# Minibinder mutations against an Arthrobacter ABC transporter

The target is an ABC transporter from Arthrobacter, possibly just one domain of it.

Target sequence: MELMGQVEHHDQLRAWARGDITAEAAVELLIRAFGGRFADRGNAWVVPDEPSAWVDWEKIPEWTGGLSGGERRFLLLAASLGGGEPADLSDVSMLDYALQDLLLDALRHAGGRRVF

Starting binder: GLSKMTPEERKAFLGDHPEFSKAFKAWAKENAADIDINSISNFFREYAAQHPEQYKAVKEMRKLFQRYKPEVVELARELAAQ

Predicted starting complex, target first:
């Protein structure tokens, strides 16, 4: 995906989440971590609804098997925030500091402090 | 432009799981002034917590909401006005 197309796609996901504060926060986690890779159209949980897309959070747990431990832990926490999927909050202690900071921003946003 | 909820999906939301549909309508009537995407998202979260035995039904209905957020808001407002 070219950079300009990626930006438009990310904005479509944001528009889909708009008004749903936990989905807003979780979409930002997908977009801002790991170069936006987990927000890419190639992921099973990013469902086309042309000209837009939406996130099917329940698909995320089944597709984590090929990821690093840090990627898997972060992604499951994002699915929990966005769609209520089970996750282990203690996994936050095993993430690097940049990902921890991003998760803290997401929690502030979900709590109503519109950080994003 | 965007996909719309089909007549079949609307019928499913309103009737496939009568306990859910009754609860959603009652919630909409009680909260008519505050119906928006976020309040419906909170309704799903609370309903799921109160009815863990209905998790499959709740996931099916929540997926319709996730896909068709503005249409489910309109539907909730219609139900509140009945």
């Amino acid at each position: 995906m070219e950079l300009m197309g990626q930006v438009e796609h990310h904005d479509q996901l944001r528009a889909w989440a708009r008004g749903d504060i936990t989905a807003e926060a979780a979409v930002e986690l997908l977009i801002r971590a790991f170069g936006g890779r987990f927000a890419d159209r190639g992921n099973a949980w990013v469902v086309p609804d042309e000209p837009s897309a939406w996130v099917d959070w329940e698909k995320i747990p089944e597709w984590t098997g090929g990821l690093s431990g840090g990627e898997r832990r972060f992604l499951l926490l994002a699915a929990s925030l966005g769609g209520g999927e089970p996750a282990d909050l203690s996994d936050v202690s095993m993430l690097d500091y940049a990902l921890q900071d991003l998760l803290l921003d997401a929690l502030r946003h979900a709590g109503g402090r519109r950080v994003f | 432009g965007l996909s719309k909820m089909t007549p079949e999906e609307r019928k499913a939301f309103l009737g496939d799981h009568p306990e859910f549909s009754k609860a959603f309508k009652a919630w909409a009537k009680e909260n008519a002034a505050d119906i928006d995407i976020n309040s419906i998202s909170n309704f799903f979260r609370e309903y799921a917590a109160q009815h863990p035995e209905q998790y499959k039904a709740v996931k099916e209905m929540r997926k319709l909401f996730q896909r068709y957020k503005p249409e489910v808001v309109e539907l909730a407002r219609e139900l509140a006005a009945q």

All structures and binding effects here are model predictions, and experiments might show something different.

## Valine in place of Lys69

What does valine do at this spot in the binder's helix 6? Predicted binding is greatly reduced. Lys69 lies against the target's Trp16 and Asp20 and forms a salt bridge with Asp20, whereas the variant has no reliable pose. Valine probably lacks both the reach and the charge this site needs.

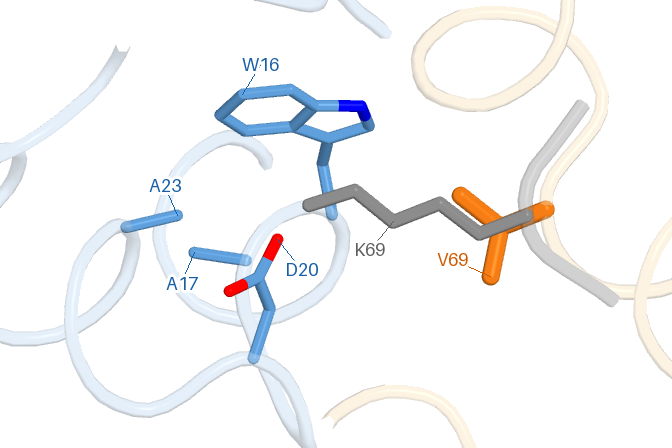
Valine in place of Lys69, overlaid on the earlier pose near target Trp16 and Asp20, with the old side chain gray, the new one orange and target residues blue. In every panel, a dashed line is a polar contact in that particular model; the text follows the consensus of the predictions, so the two can differ.

## Serine in place of Ala23

Does a hydroxyl in binder helix 2 matter? The variant ranks about level with the current lead, still the starting design. Neither side chain makes lasting contact with the target.

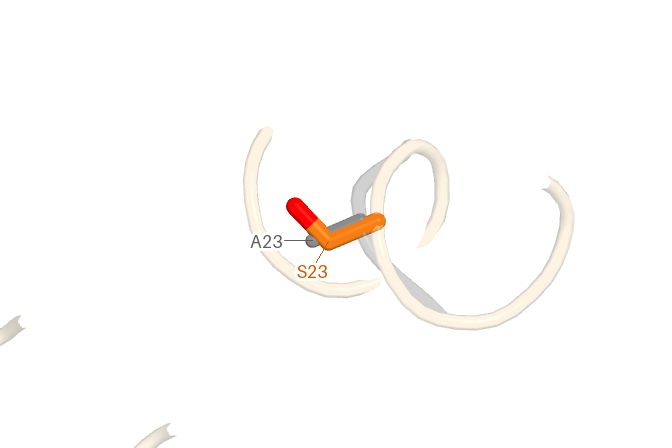
Serine in place of Ala23, with no target residue close enough to draw.

## Tyrosine in place of Ser3, leucine in place of Asn38, methionine in place of Gln66

How do these three fare together? Predicted binding is essentially unchanged, though the pose shifts. In a binder loop, Tyr3 trades a hydrogen bond to target Asp49 for packing. In helix 3, Leu38 loses the hydrogen bonds to target Gly19 and Ile21. In helix 5, Met66 keeps the backbone hydrogen bond to target Trp16. Binder Arg62 gains a salt bridge with target Asp20, so gains may offset losses.

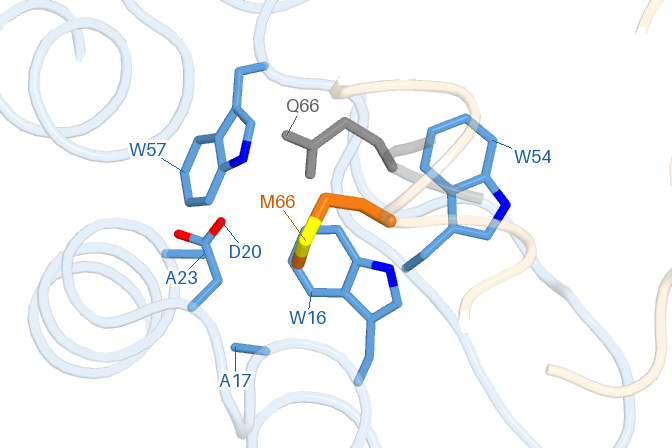
Methionine in place of Gln66, near target Trp16, Asp20 and Trp54.

## Isoleucine in place of Arg62, phenylalanine in place of Arg67, tryptophan in place of Lys69

What follows when three positive side chains turn hydrophobic? The calculation strongly disfavors the variant, and no dependable pose emerges. In the current lead, Arg62 hydrogen-bonds to the target's Gly83 backbone, Arg67 rests on target Trp54, and Lys69 pairs with target Asp20. No single mutation can be blamed.

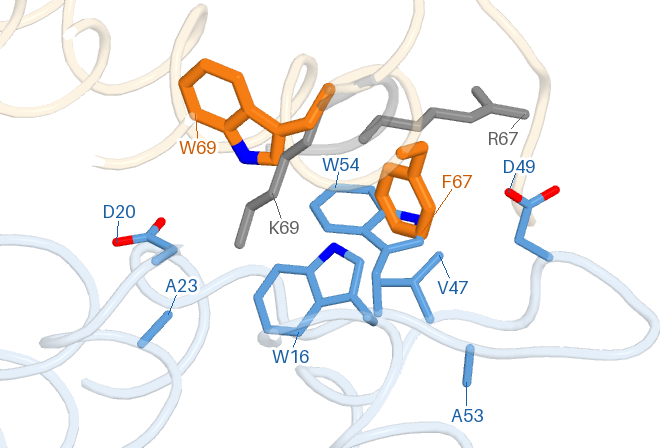
Tryptophan in place of Lys69 and phenylalanine in place of Arg67, overlaid on the earlier pose near target Trp16, Asp20 and Trp54.

## Lysine in place of Arg45

Are these two interchangeable in binder helix 3? The ranking hardly moves. Lysine keeps arginine's hydrogen bond to target Thr22, suggesting that either long donor serves.

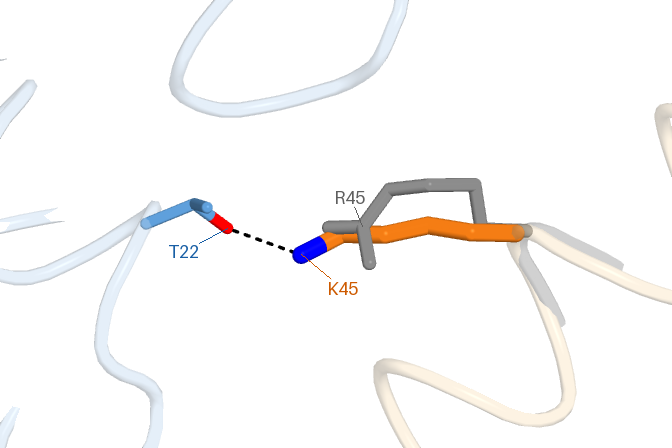
Lysine in place of Arg45, beside target Thr22.

## Phenylalanine in place of Arg45

And an aromatic ring at the same position? This variant ranks far worse. Phenylalanine presses against target Thr22 but cannot hydrogen-bond to it. Other contacts rearrange, and binder Asn38 loses its bond to the target's Ile21 backbone. A nonpolar ring seems a poor partner for this hydroxyl.

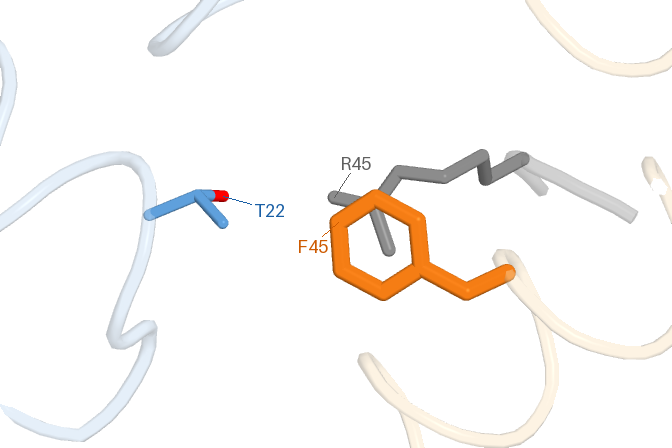
Phenylalanine in place of Arg45, beside target Thr22.

## Valine in place of Gln66

How does valine fare here in binder helix 5? Predicted binding falls sharply, and the pose becomes uncertain. Gln66 makes a backbone hydrogen bond to target Trp16 and nestles against Trp16 and Trp54. Since methionine was tolerated alongside other mutations, length and an unbranched shape may matter more than the amide.

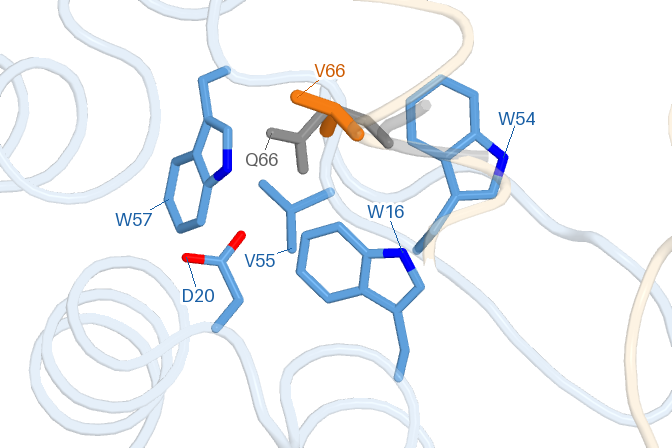
Valine in place of Gln66, near target Trp16 and Trp54.

## Serine in place of Lys63

What does a small polar residue do in this part of helix 5? It is heavily disfavored by the calculation. Lys63 lies along target Trp54 and forms salt bridges with target Asp56 and Glu58. Serine only grazes Trp54 and Glu58, and the lost charge and reach probably explain the drop.

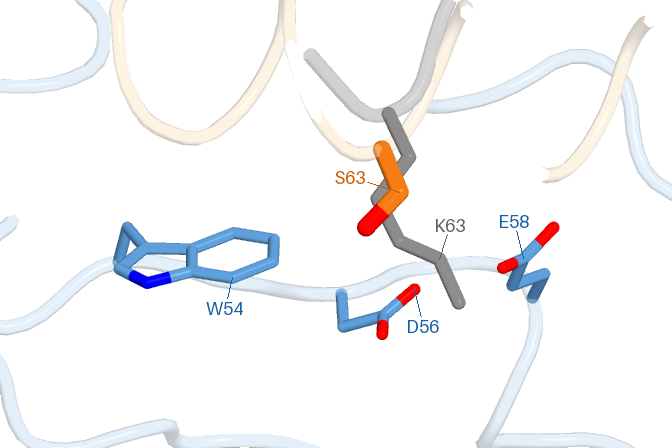
Serine in place of Lys63, near target Trp54, Asp56 and Glu58.

## Tryptophan in place of Leu2, phenylalanine in place of Arg62, threonine in place of Lys69

Where does this trio land? It ranks far below the current lead, without a trustworthy pose. Leu2, in a binder loop, only brushes target Asp49 and Ser52, while Arg62 and Lys69 supply polar links to the target. Losing Lys69 may be enough, as with valine, but the effects are not separated.

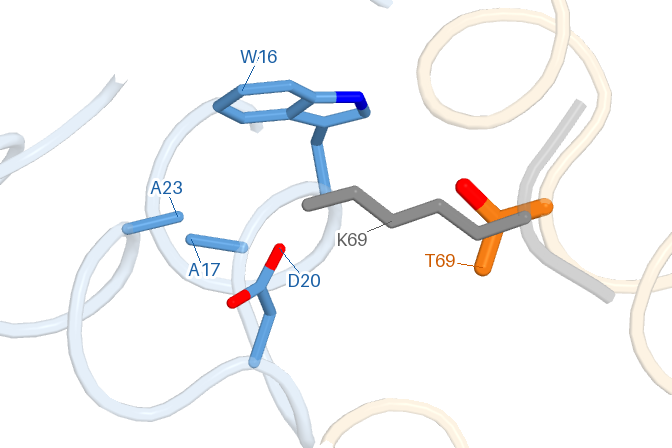
Threonine in place of Lys69, overlaid on the earlier pose near target Trp16 and Asp20.

## Arginine in place of Lys59, arginine in place of Phe65, histidine in place of Arg67

How does binder helix 5 take these mutations? Predicted binding is much reduced, with no settled pose. Lys59 and Phe65 make only marginal target contact, whereas Arg67 leans on target Trp54. Losing that arginine or disturbing the binder's own packing could be responsible.

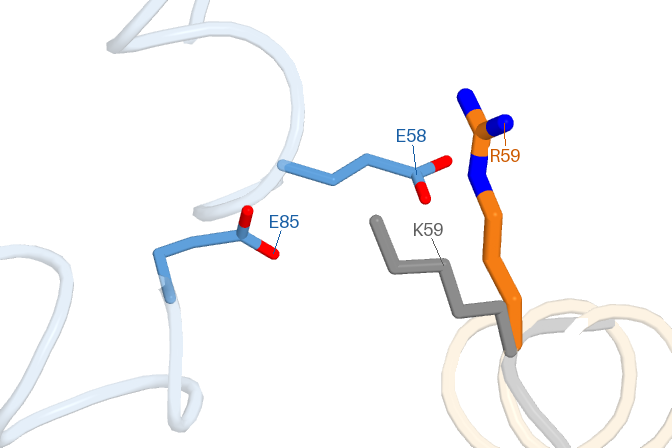
Arginine in place of Lys59, overlaid on the earlier pose near target Glu58 and Glu85.

## Phenylalanine in place of Arg67

What does this mutation do alone? It ranks far worse. The ring still meets target Trp54 and also touches target Asp49, but binder Gln66 loses its packing against both target tryptophans, and binder Lys69 loses its packing against Trp16. A flexible, positive side chain may fit better beside the acidic Asp49.

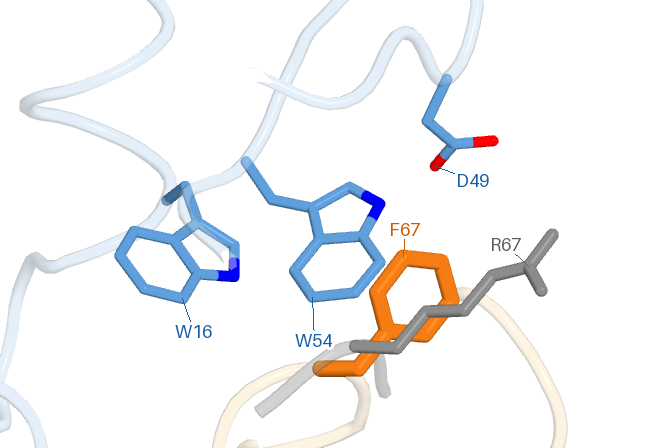
Phenylalanine in place of Arg67, near target Asp49 and Trp54.

## Glycine in place of Ala32

What comes of removing a methyl group from a binder loop? The variant ranks better and becomes the current lead. Neither residue holds a contact with the target, so contacts do not explain the gain. Glycine may let the loop adopt a more suitable shape.

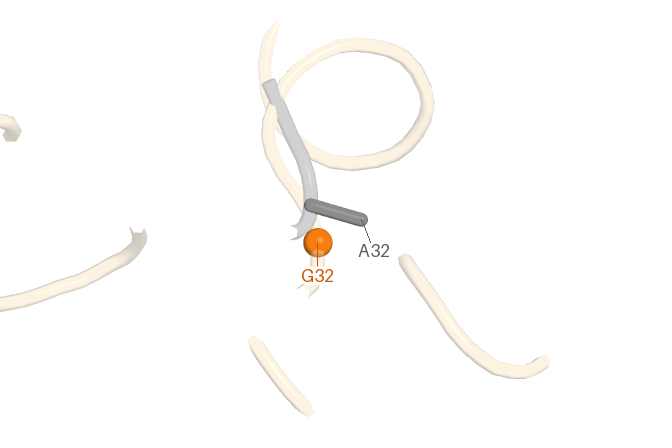
Glycine in place of Ala32, with no target residue close enough to draw.

## Methionine in place of Ile37

How does an unbranched chain compare in binder helix 3? The calculation favors it, and Met37 joins Gly32 in the current lead. Like isoleucine, it covers target Gly19 and Asp20. Binder Lys63 gains packing against target Asp56, while binder Asn38 and Ser41 lose hydrogen bonds to Gly19 and Asp20, respectively. Methionine may mold better to this target loop, though the contacts give no clear answer.

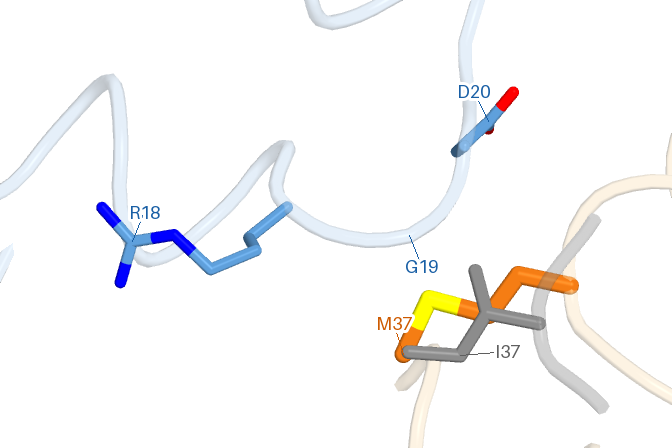
Methionine in place of Ile37, near target Arg18, Gly19 and Asp20.

## Tryptophan in place of Phe65

Does a larger ring in binder helix 5 make a difference? Predicted binding stays about the same, and the mutation is not kept. Both rings merely skim target Asp20. Binder Ser41 regains its hydrogen bond to Asp20, while Lys63 and Lys69 lose some packing.

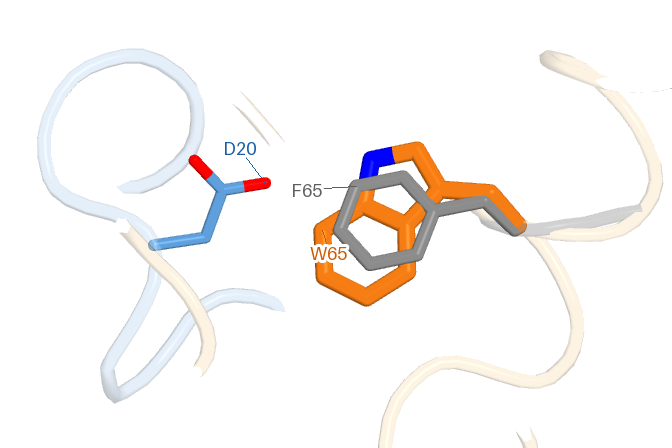
Tryptophan in place of Phe65, near target Asp20.

## Valine in place of Arg67

What about a small hydrophobic residue here? The variant is strongly disfavored. In the current lead, Arg67 forms a salt bridge with target Asp49 as well as resting on target Trp54. Valine keeps only the Trp54 contact. As with phenylalanine, packing without charge appears insufficient.

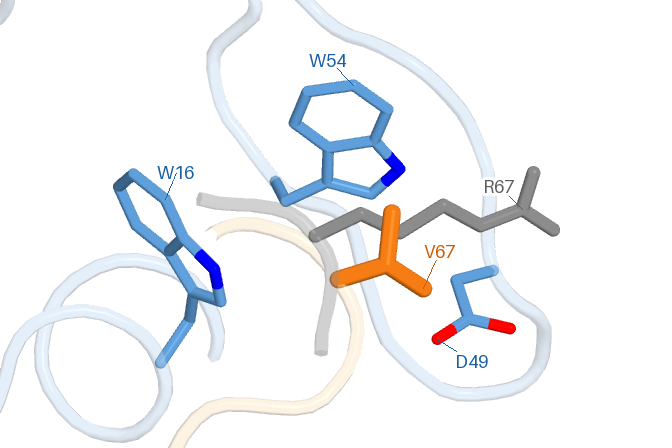
Valine in place of Arg67, near target Asp49 and Trp54.

## Proline in place of Gln66

How does proline behave at this position? Predicted binding drops steeply, and no convincing pose remains. Gln66 provides the backbone hydrogen bond to target Trp16 and lies against target Trp54. Proline is short, like valine, and may also distort the helix that presents this backbone.

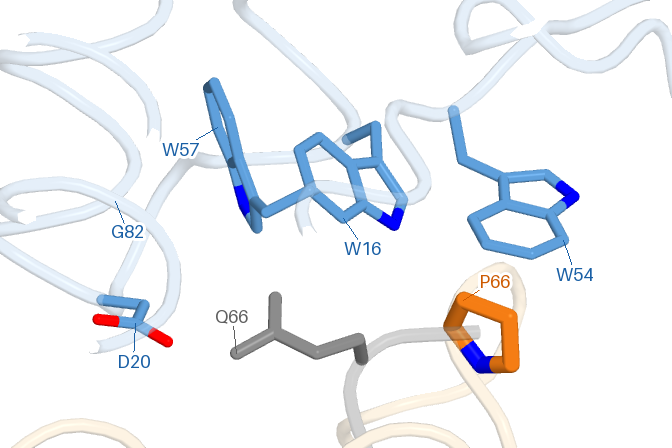
Proline in place of Gln66, near target Trp16 and Trp54.

## Lysine in place of Ala48, alanine in place of Met61, tryptophan in place of Phe65

What do these three do in combination? The variant ranks better, and all three are carried forward. Lys48, in helix 3, reaches the target's Gly84 backbone with a hydrogen bond, where alanine had no stable contact. In helix 5, position 61 stays out of steady contact, and Trp65 still only skims target Asp20. Binder Arg62 takes over the salt bridge to target Glu58 from Lys63. Trp65 alone made little difference, and the new hydrogen bond is a plausible contributor, but no variant isolates it.

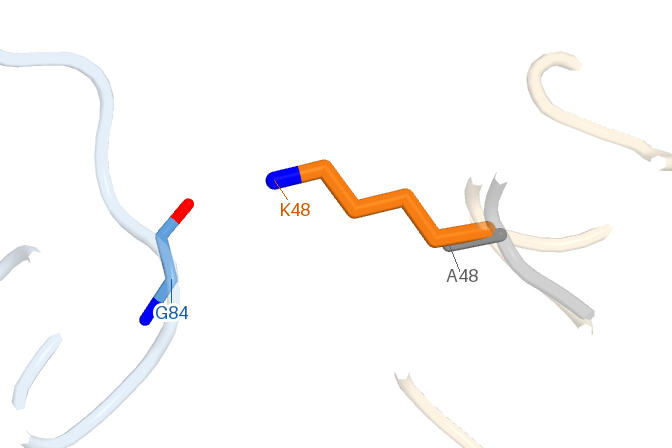
Lysine in place of Ala48, beside target Gly84.

## What this target wants from a binder

The best design overall carries Gly32, Met37, Lys48, Ala61 and Trp65. It ranks far better than the start, and its interface is predicted with confidence.

Final binder: GLSKMTPEERKAFLGDHPEFSKAFKAWAKENGADIDMNSISNFFREYKAQHPEQYKAVKEARKLWQRYKPEVVELARELAAQ

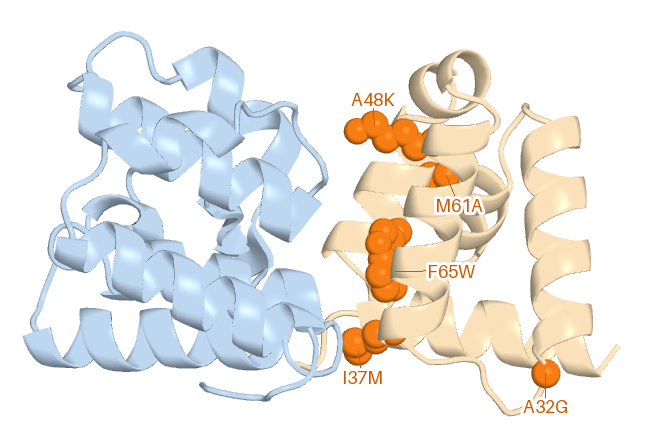
The final complex, with the target pale blue, the binder pale orange and the mutated side chains as orange spheres.

The predictions favor long, positive side chains that lie against the target's tryptophans and reach nearby acids. Binder Lys63 spans target Trp54 and Asp56, Arg67 spans Trp54 and Asp49, and Lys69 spans Trp16 and Asp20. Position 66 appears to need a long, unbranched residue, with its backbone bonded to target Trp16. Binder Arg62 adds a salt bridge to target Glu58.

In binder helix 3, the calculation prefers methionine at 37, over target Gly19 and Asp20, and arginine or lysine at 45. Asn38 and Lys48 add hydrogen bonds to the target's backbone, though neither is tested alone. Away from the contacts, glycine is favored at 32.

The predictions argue against serine at 63, valine or proline at 66, hydrophobic replacements at 67 and 69, and phenylalanine at 45.